Nanobody designs against a bacterial DUF2283 domain-containing protein

The target is a bacterial DUF2283 domain-containing protein, possibly a single domain of it: MKPQVKYNKNSNILSIKLSKKKSVDSEIKGNIVIDFDENGEIVNIEIMKINLNEFAKIQKLASLRDLVKV

The starting nanobody, numbered sequentially like the target, is: QVQLQESGGGLVQPGGSLRLSCAASGSISDLVLLGWYRQDPGKGRELVALIIFKEYINYAGSVKGRFTISRDNAKNTVYLEMSSLKPEDTAVYYCNAQGISGLSPSERFWGQGTQVTVSS

The predicted pose of the binder on its target:
């Protein structure tokens, strides 16, 4: 599947969905959660506590303006 | 299209160090996920280290404090510096890069792998 990036300003969560496969394991470090399928491949990444100012910085660093528009 | 080639693997004694390199044939500056995976025979690949959005770095618990991932955009290269190596680190190590633009079906790129063997 094509990766999807979503930012939810109400919950302050930035998500990257990489696969439709079922998540069977997760790894949590600080404000980052990474979900894995049964083969150890990433299904989803969530970065929490991302306010609008932090999101704007991430957009610049990752060149996301063409992918995620508010 | 990006092609990835790993190098720097080899045989090392426990407690030793190695530096893995992943050279890309094209620009990696717009690729959002850059990482290293390792694989035992007959299993899926295990994430070892990941750079997310050029900013956030995640390590597997088993390698935290011993391994360092980095990138050099000018050389289109990703590195994994491994220290305090253990026999359990023995595996084939794969470089991975992934875009999120959704403009190309081939935005996930894998290298061919480099063998790391930690043994007396």
């Amino acid at each position: 599947m094509k990766p999807q990036v979503k930012y939810n300003k109400n919950s302050n969560i930035l998500s990257i969905k990489l696969s439709k496969k079922k998540s069977v394991d997760s790894e949590i470090k600080g404000n980052i959660v990474i979900d894995f399928d049964e083969n150890g491949e990433i299904v989803n990444i969530e970065i929490m506590k991302i306010n609008l100012n932090e999101f704007a910085k991430i957009q610049k660093l990752a060149s996301l303006r063409d992918l995620v528009k508010v | 299209q990006v092609q990835l080639q790993e190098s720097g693997g080899g045989l090392v004694q426990p407690g030793g160090s190695l530096r893995l390199s992943c050279a890309a044939s094209g620009s990696i500056s717009d690729l959002v996920l850059l990482g290293w995976y390792r694989q035992d025979p007959g299993k899926g690949r295990e994430l070892v280290a990941l750079i997310i959005f050029k900013e956030y770095i995640n390590y597997a618990g088993s390698v935290k404090g011993r391994f360092t991932i980095s990138r050099d955009n000018a050389k289109n290269t990703v590195y994994l510096e491994m220290s305090s190596l253990k026999p359990e680190d023995t595996a084939v190590y794969y470089c991975n890069a992934q875009g999120i633009s959704g403009l190309s079906p081939s935005e996930r790129f894998w290298g061919q792998g480099t063998q790391v063997t930690v043994s007396s």

All structures and binding outcomes here are predicted, not measured.

Following F53L, E55L and N58Y in the binder's CDR2, predicted affinity turns out higher. L53 keeps the phenylalanine's contacts with target L14, I16 and I58 but gives up A62 and L64. L55 adds target I58 to L61, and Y58 extends from target I34 to E27 and K29. Replacing a charge with leucine beside hydrophobic residues plausibly helps, as may the broad tyrosine ring, though neither is isolated. This design becomes the reference.

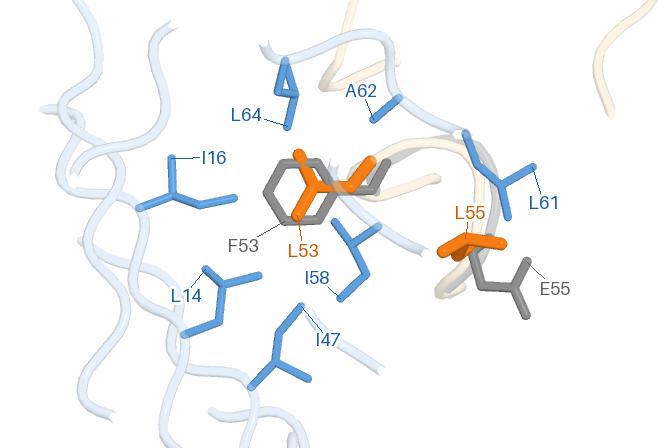
F53L and E55L near target L14, I16, I58 and L61, with old side chains gray, new ones orange and target residues blue. The close-ups each come from a single predicted structure, whose polar contacts are dashed; some don't hold up in repeat predictions, and the text doesn't count them.

As far as predicted binding goes, L33A in CDR1 is neutral. Alanine loses the leucine's contacts with target L18 and I45, while binder V32, L50 and W110 find new ones that may compensate. The reference keeps L33.

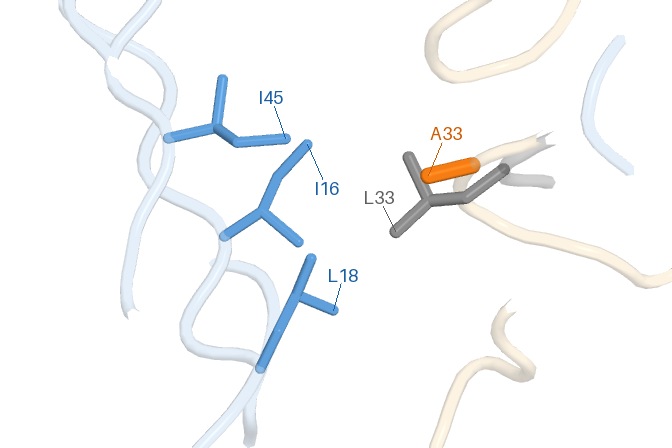
L33A with target I16, L18 and I45.

As a result of L33E in CDR1 with I52F and L53F in CDR2, predicted affinity decreases sharply. The design has no reliable pose and is set aside. Likely problems are a charge facing target L18 and I45, and a bulky ring where binder I52 fits against target I32 and I45. F53 alone is a weaker suspect, since the starting binder accommodates it.

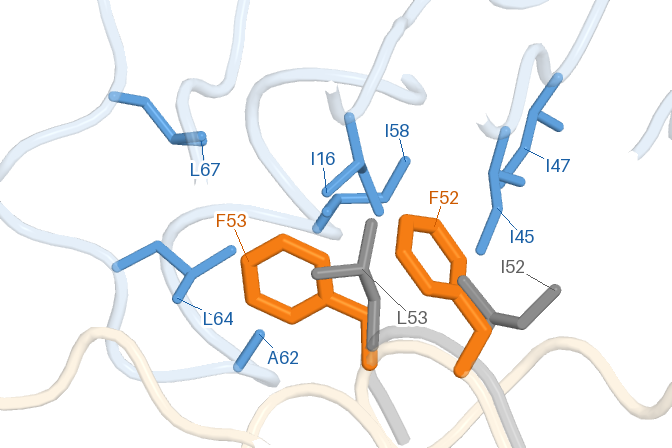
L53F and I52F overlaid on the reference pose, with target I16, I45, I47 and I58.

If you make L55I in CDR2 with I100L and E107Q in CDR3, modelled binding stays put. I55 holds target I58 but loses L61, and L100 keeps target P3 while trading V5 and L64 for I16. Position 107 makes no lasting contact either way. These conservative swaps seem merely to redistribute the packing, and none is kept.

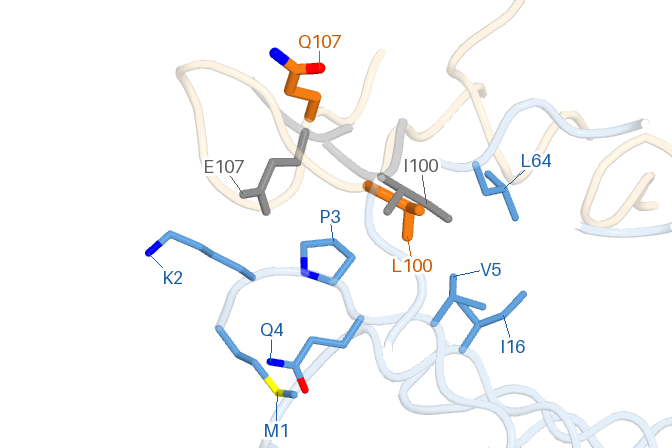
I100L and E107Q with target P3, V5, I16 and L64.

Computed affinity following Y56F in CDR2 with E107V and R108E in CDR3 turns out much lower. No convincing complex forms, so the reference stands. Binder R108 normally makes a salt bridge with target E41, and reversing its charge probably causes repulsion. The design also strips the hydroxyl from binder Y56, which lies against target I47, I50 and I58, so the cause is unsettled.

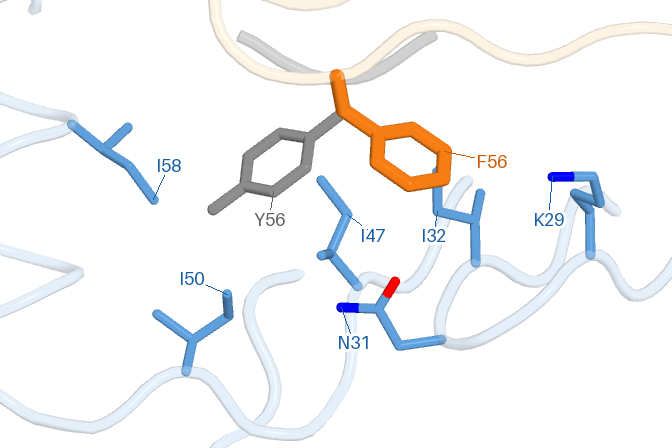
Y56F overlaid on the reference pose, with target I47, I50 and I58.

For predicted binding, G99R in CDR3 is beneficial, and it enters the reference. The glycine grazes target P3, whereas the arginine has no stable partner. Binder V32 gains target A62, but binder Q98 and I100 lose target P3 and V5 respectively. The contacts do not explain the gain; replacing glycine may restrain the loop.

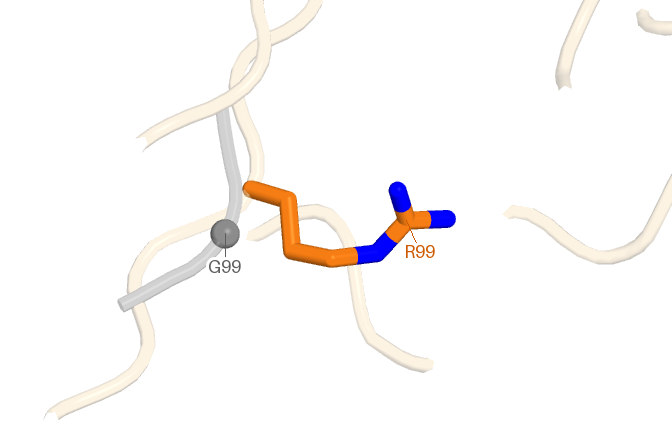
G99R, with no target residue close enough to be drawn.

As a result of I100L, P105G and S106R in CDR3, expected affinity increases. L100 sits on target P3 and L18 just as the isoleucine does, and G105 only brushes P3, where the proline also brushes M1 and K2. R106 keeps the serine's P3 contact, lies along target L18 and hydrogen bonds to its backbone. Binder G102 also gains a backbone hydrogen bond to target K2. Arginine's long stem and polar tip seem well suited here, but the credit is shared, and all three swaps carry forward.

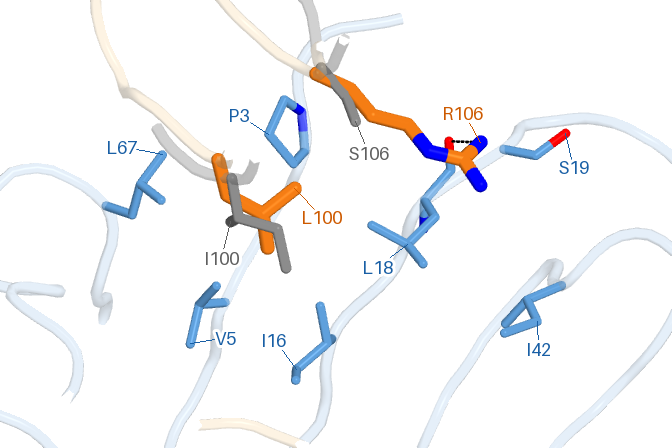
I100L and S106R with target P3, L18 and S19.

If you make I52Y and K54R in CDR2 with S101D in CDR3, predicted binding goes down steeply. The pose is too uncertain to read, and nothing is kept. Again a ring replaces binder I52 and may crowd target I32 and I45. R54 could also disturb the lysine's hydrogen bond to the target L61 backbone, and D101 puts an acid near target D66.

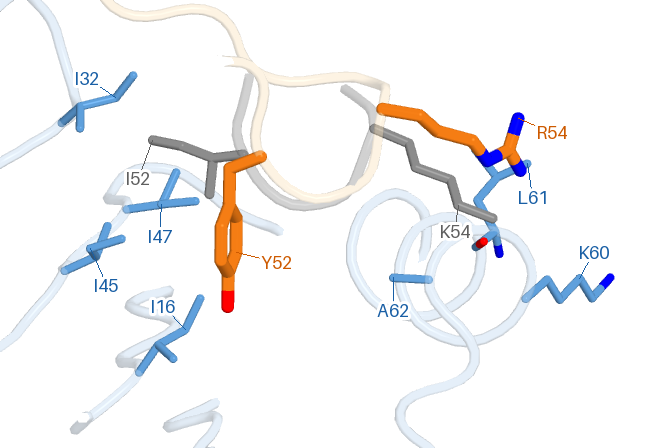
I52Y and K54R overlaid on the reference pose, with target I32, I45 and L61.

Modelled affinity following S29D in CDR1 turns out unchanged. Neither side chain engages the target consistently, so the added charge apparently has little to act on. The reference retains serine.

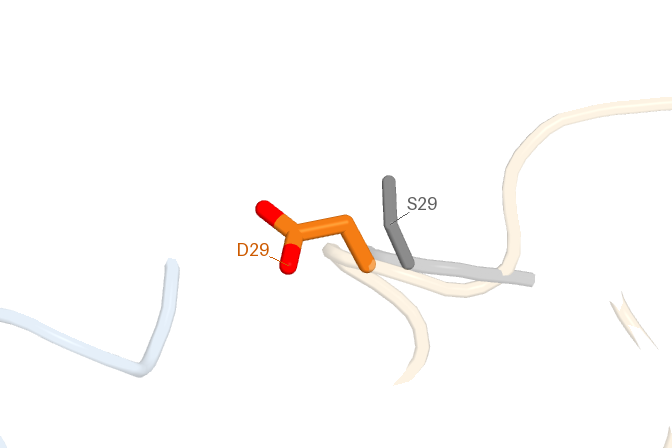
S29D, with no target residue near enough to show.

As far as computed binding goes, G105W, R106Y and R108N in CDR3 are strongly detrimental. W105 finds no partner, Y106 keeps target P3 but loses both the packing and the hydrogen bond at L18, and N108 gives up the salt bridge with target E41. Binder L100 and G102 also let go of target L18 and K2 respectively. Much of the loop's hold is gone, which probably accounts for the drop, and the design is discarded.

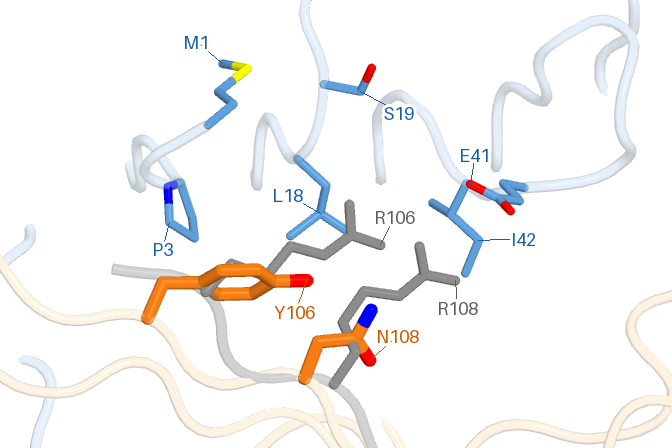
R106Y and R108N with target P3, L18 and E41.

As a result of I52F and L53G in CDR2 with S101G in CDR3, predicted affinity falls a long way. No dependable pose emerges, and the reference is unchanged. Glycine at 53 removes the side chain covering target I16, I58, A62 and L64, while glycine at 101 may loosen a loop that skims the target. An aromatic at binder position 52 once more accompanies a lost pose, though always alongside other swaps.

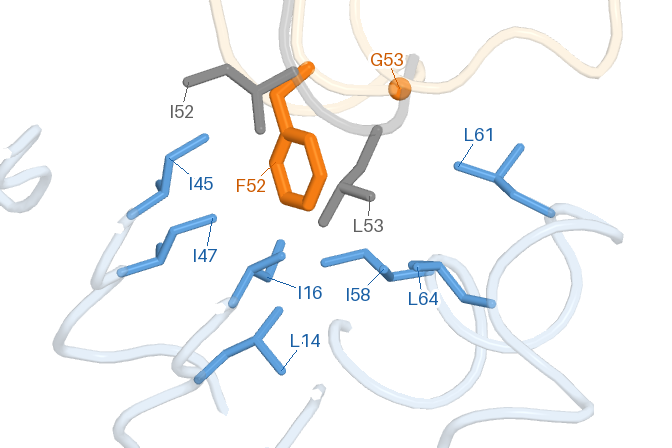
I52F and L53G with target I16, I45, I47 and I58.

If you make L53F and Y56F in CDR2 with G105F in CDR3, expected binding goes far down. Both CDR2 rings actually touch more of the target, F53 adding V5 and L14 and F56 adding I50. F105 has no steady contact, however, and CDR3 loses its hydrogen bonds to target K2 and L18 and the packing of binder L100 on L18. Similar losses accompany W105, suggesting that a large residue here distorts the loop. None of the swaps is kept.

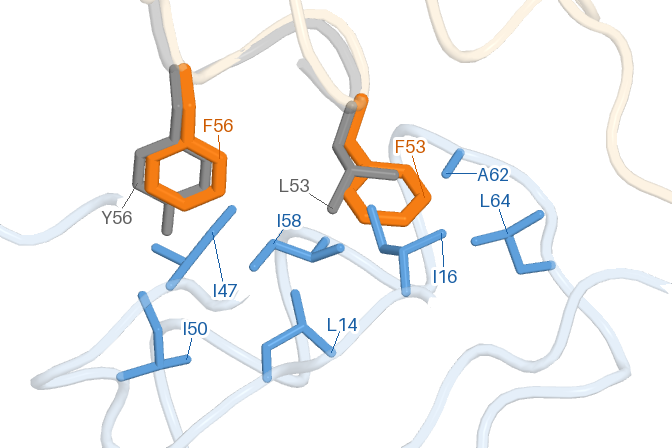
L53F and Y56F with target L14, I16, I47, I50 and I58.

Predicted affinity following L33A in CDR1 with K54Q and L55I in CDR2 turns out lower. A33 leaves target L18 and I45 and only grazes I42. Q54 still rests on target L61 but lacks the lysine's backbone hydrogen bond, and I55 loses target K57 and I58 while barely reaching L61. The binder shifts on the target. L33A and L55I each appear in earlier neutral designs, so individually tolerable losses may be adding up. The reference stays.

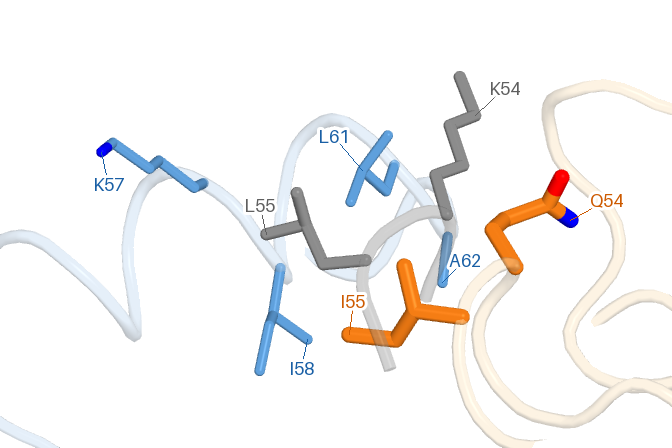
K54Q and L55I with target K57, I58 and L61.

For modelled binding, K54Q in CDR2 with G102E and S104R in CDR3 is beneficial. E102 replaces the glycine's backbone hydrogen bonds to target K2 and D66 with a salt bridge to K2. Q54 gives up the hydrogen bond to target L61 and only skims that residue, while position 104 stays free of stable contacts. Nearby contacts rearrange, with binder D30 gaining a backbone hydrogen bond to target S63. The new charge pair is the likeliest contributor, and all three swaps join the reference.

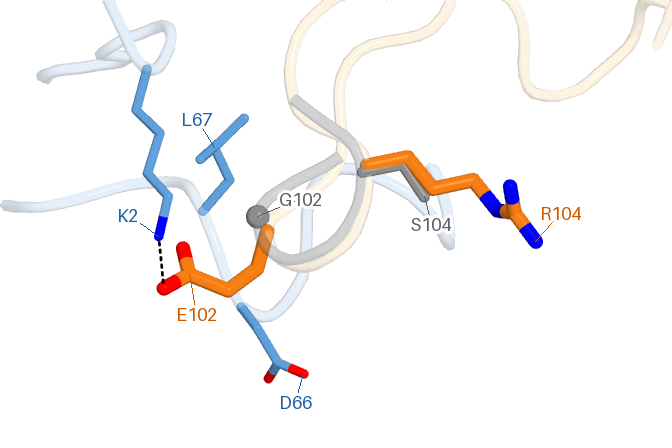
G102E and S104R with target K2, D66 and L67.

As a result of Q98D in CDR3, predicted affinity holds. The shorter aspartate loses a faint contact with target L18, and binder R106 loses its hydrogen bond to that residue's backbone, so this bond alone seems dispensable. Q98 remains.

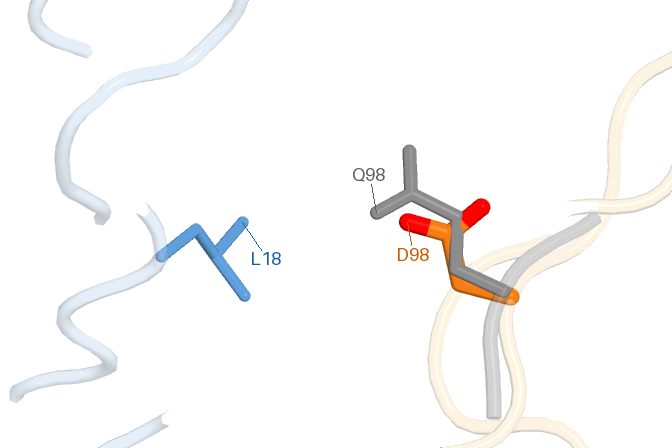
Q98D with target L18.

If you make Y56R in CDR2, computed binding goes up. The tyrosine lies against target I47 and I50. Arginine keeps I47, hydrogen bonds to the backbone of target M48 and K49, and forms a salt bridge with target E54. Neighbouring binder residues I52 and L55 gain packing too. The site appears to suit a side chain with a nonpolar stem and a positive, hydrogen-donating tip. R56 goes into the reference.

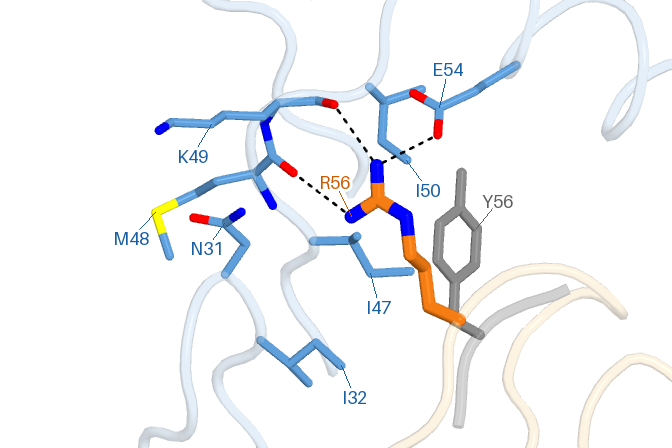
Y56R with target I47, M48, K49, I50 and E54.

Expected affinity following R56I at the same position turns out lower. Isoleucine packs against target I32 and I47 but can make neither the hydrogen bonds nor the salt bridge. Extra packing by binder L53 and Q54 does not offset this and other losses nearby. The comparison points to the arginine's polar tip as the valuable part, and R56 stays.

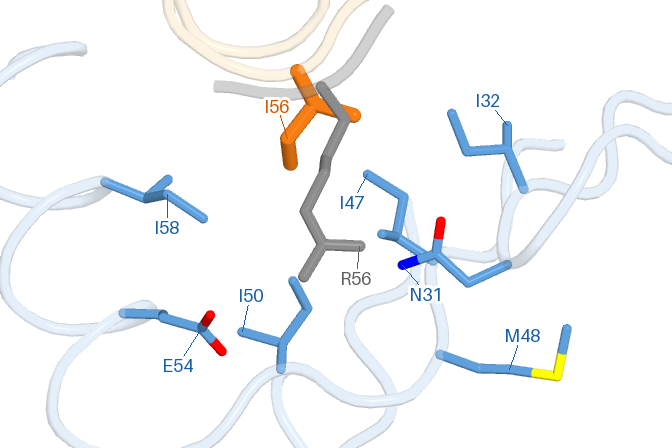
R56I with target I32, I47, M48 and E54.

As far as predicted binding goes, Q54G in CDR2 with E102A and R106Y in CDR3 is highly detrimental. G54 loses a slight contact with target L61, A102 trades the salt bridge to target K2 for packing on L67, and Y106 touches target L18 without hydrogen bonding. Binder L53 also leaves target L14, and R56 loses its bond to target M48. Several polar links disappear together, which may explain the fall. The design is not kept.

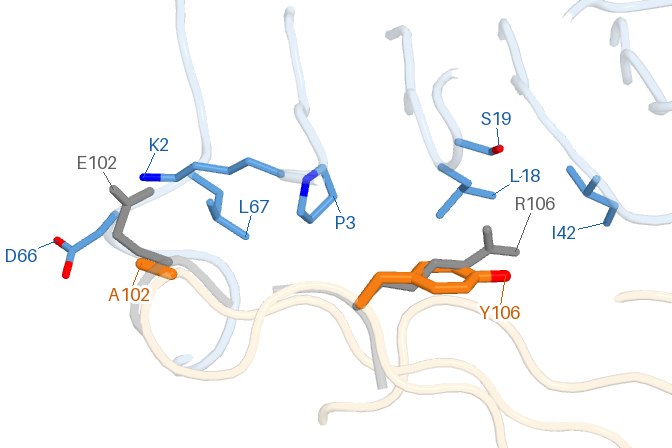
R106Y and E102A with target K2, L18 and L67.

As a result of L50V and I57V in CDR2 with S101N in CDR3, modelled affinity decreases greatly. V50 loses light contacts with target I34, I42 and I45, while V57 grazes target I32 much as before. N101 leaves the serine's place against target S63 and only brushes L67. Again binder L53 loses target L14 and R56 its bond to target M48. These modest changes only partly explain so large a drop, and the reference stands.

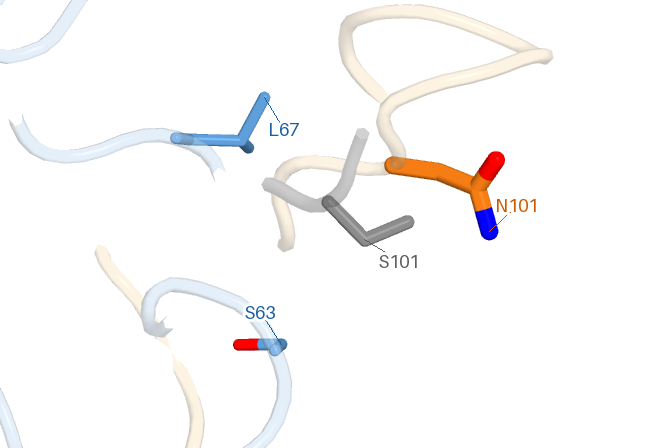
S101N with target S63 and L67.

The best design overall is the reference established by Y56R, which also carries F53L, K54Q, E55L, N58Y, G99R, I100L, G102E, S104R, P105G and S106R. It is predicted to bind far better than the start, with a confidently modelled interface.

Its sequence is: QVQLQESGGGLVQPGGSLRLSCAASGSISDLVLLGWYRQDPGKGRELVALIILQLRIYYAGSVKGRFTISRDNAKNTVYLEMSSLKPEDTAVYYCNAQRLSELRGRERFWGQGTQVTVSS

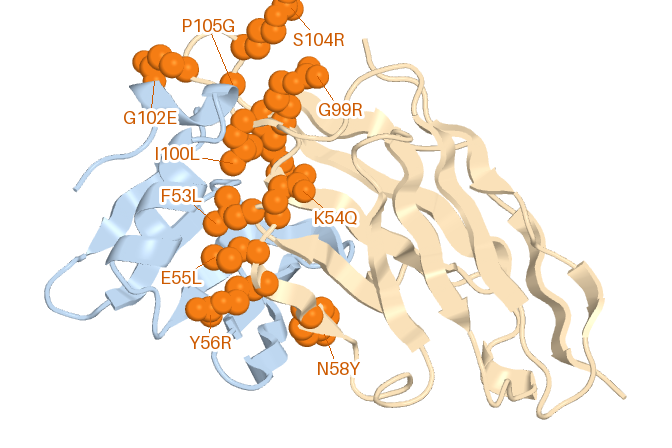
The whole final complex, with the target pale blue, the binder pale orange and side chains that differ from the start as orange spheres.

The predictions favor a largely aliphatic binder surface over the target's hydrophobic residues: I52 on target I32, I45 and I47, L53 on target L14, I16, I58 and L61, L55 on target I58, and L100 on target P3 and L18. Binder Y58 covers target E27, K29 and I34, and framework L47, never varied, sits on target F36. Around this packing they favor complementary charges, with binder R56, E102 and R108 paired to target E54, K2 and E41 respectively, and long R106 reaching target L18. Single swaps support the arginines at 56 and 99, the latter lying against target S63 in the final model; most other preferences are inferred from combined swaps.

The predictions argue against aromatics at binder positions 52, 105 and 106, a purely hydrophobic residue at 56, glycine at 53, an acid at 33, and replacing S101 or R108. They tolerate aspartate at 29 or 98 and alanine alone at 33, and give no reason to add hydrophobic contact at the expense of the polar links.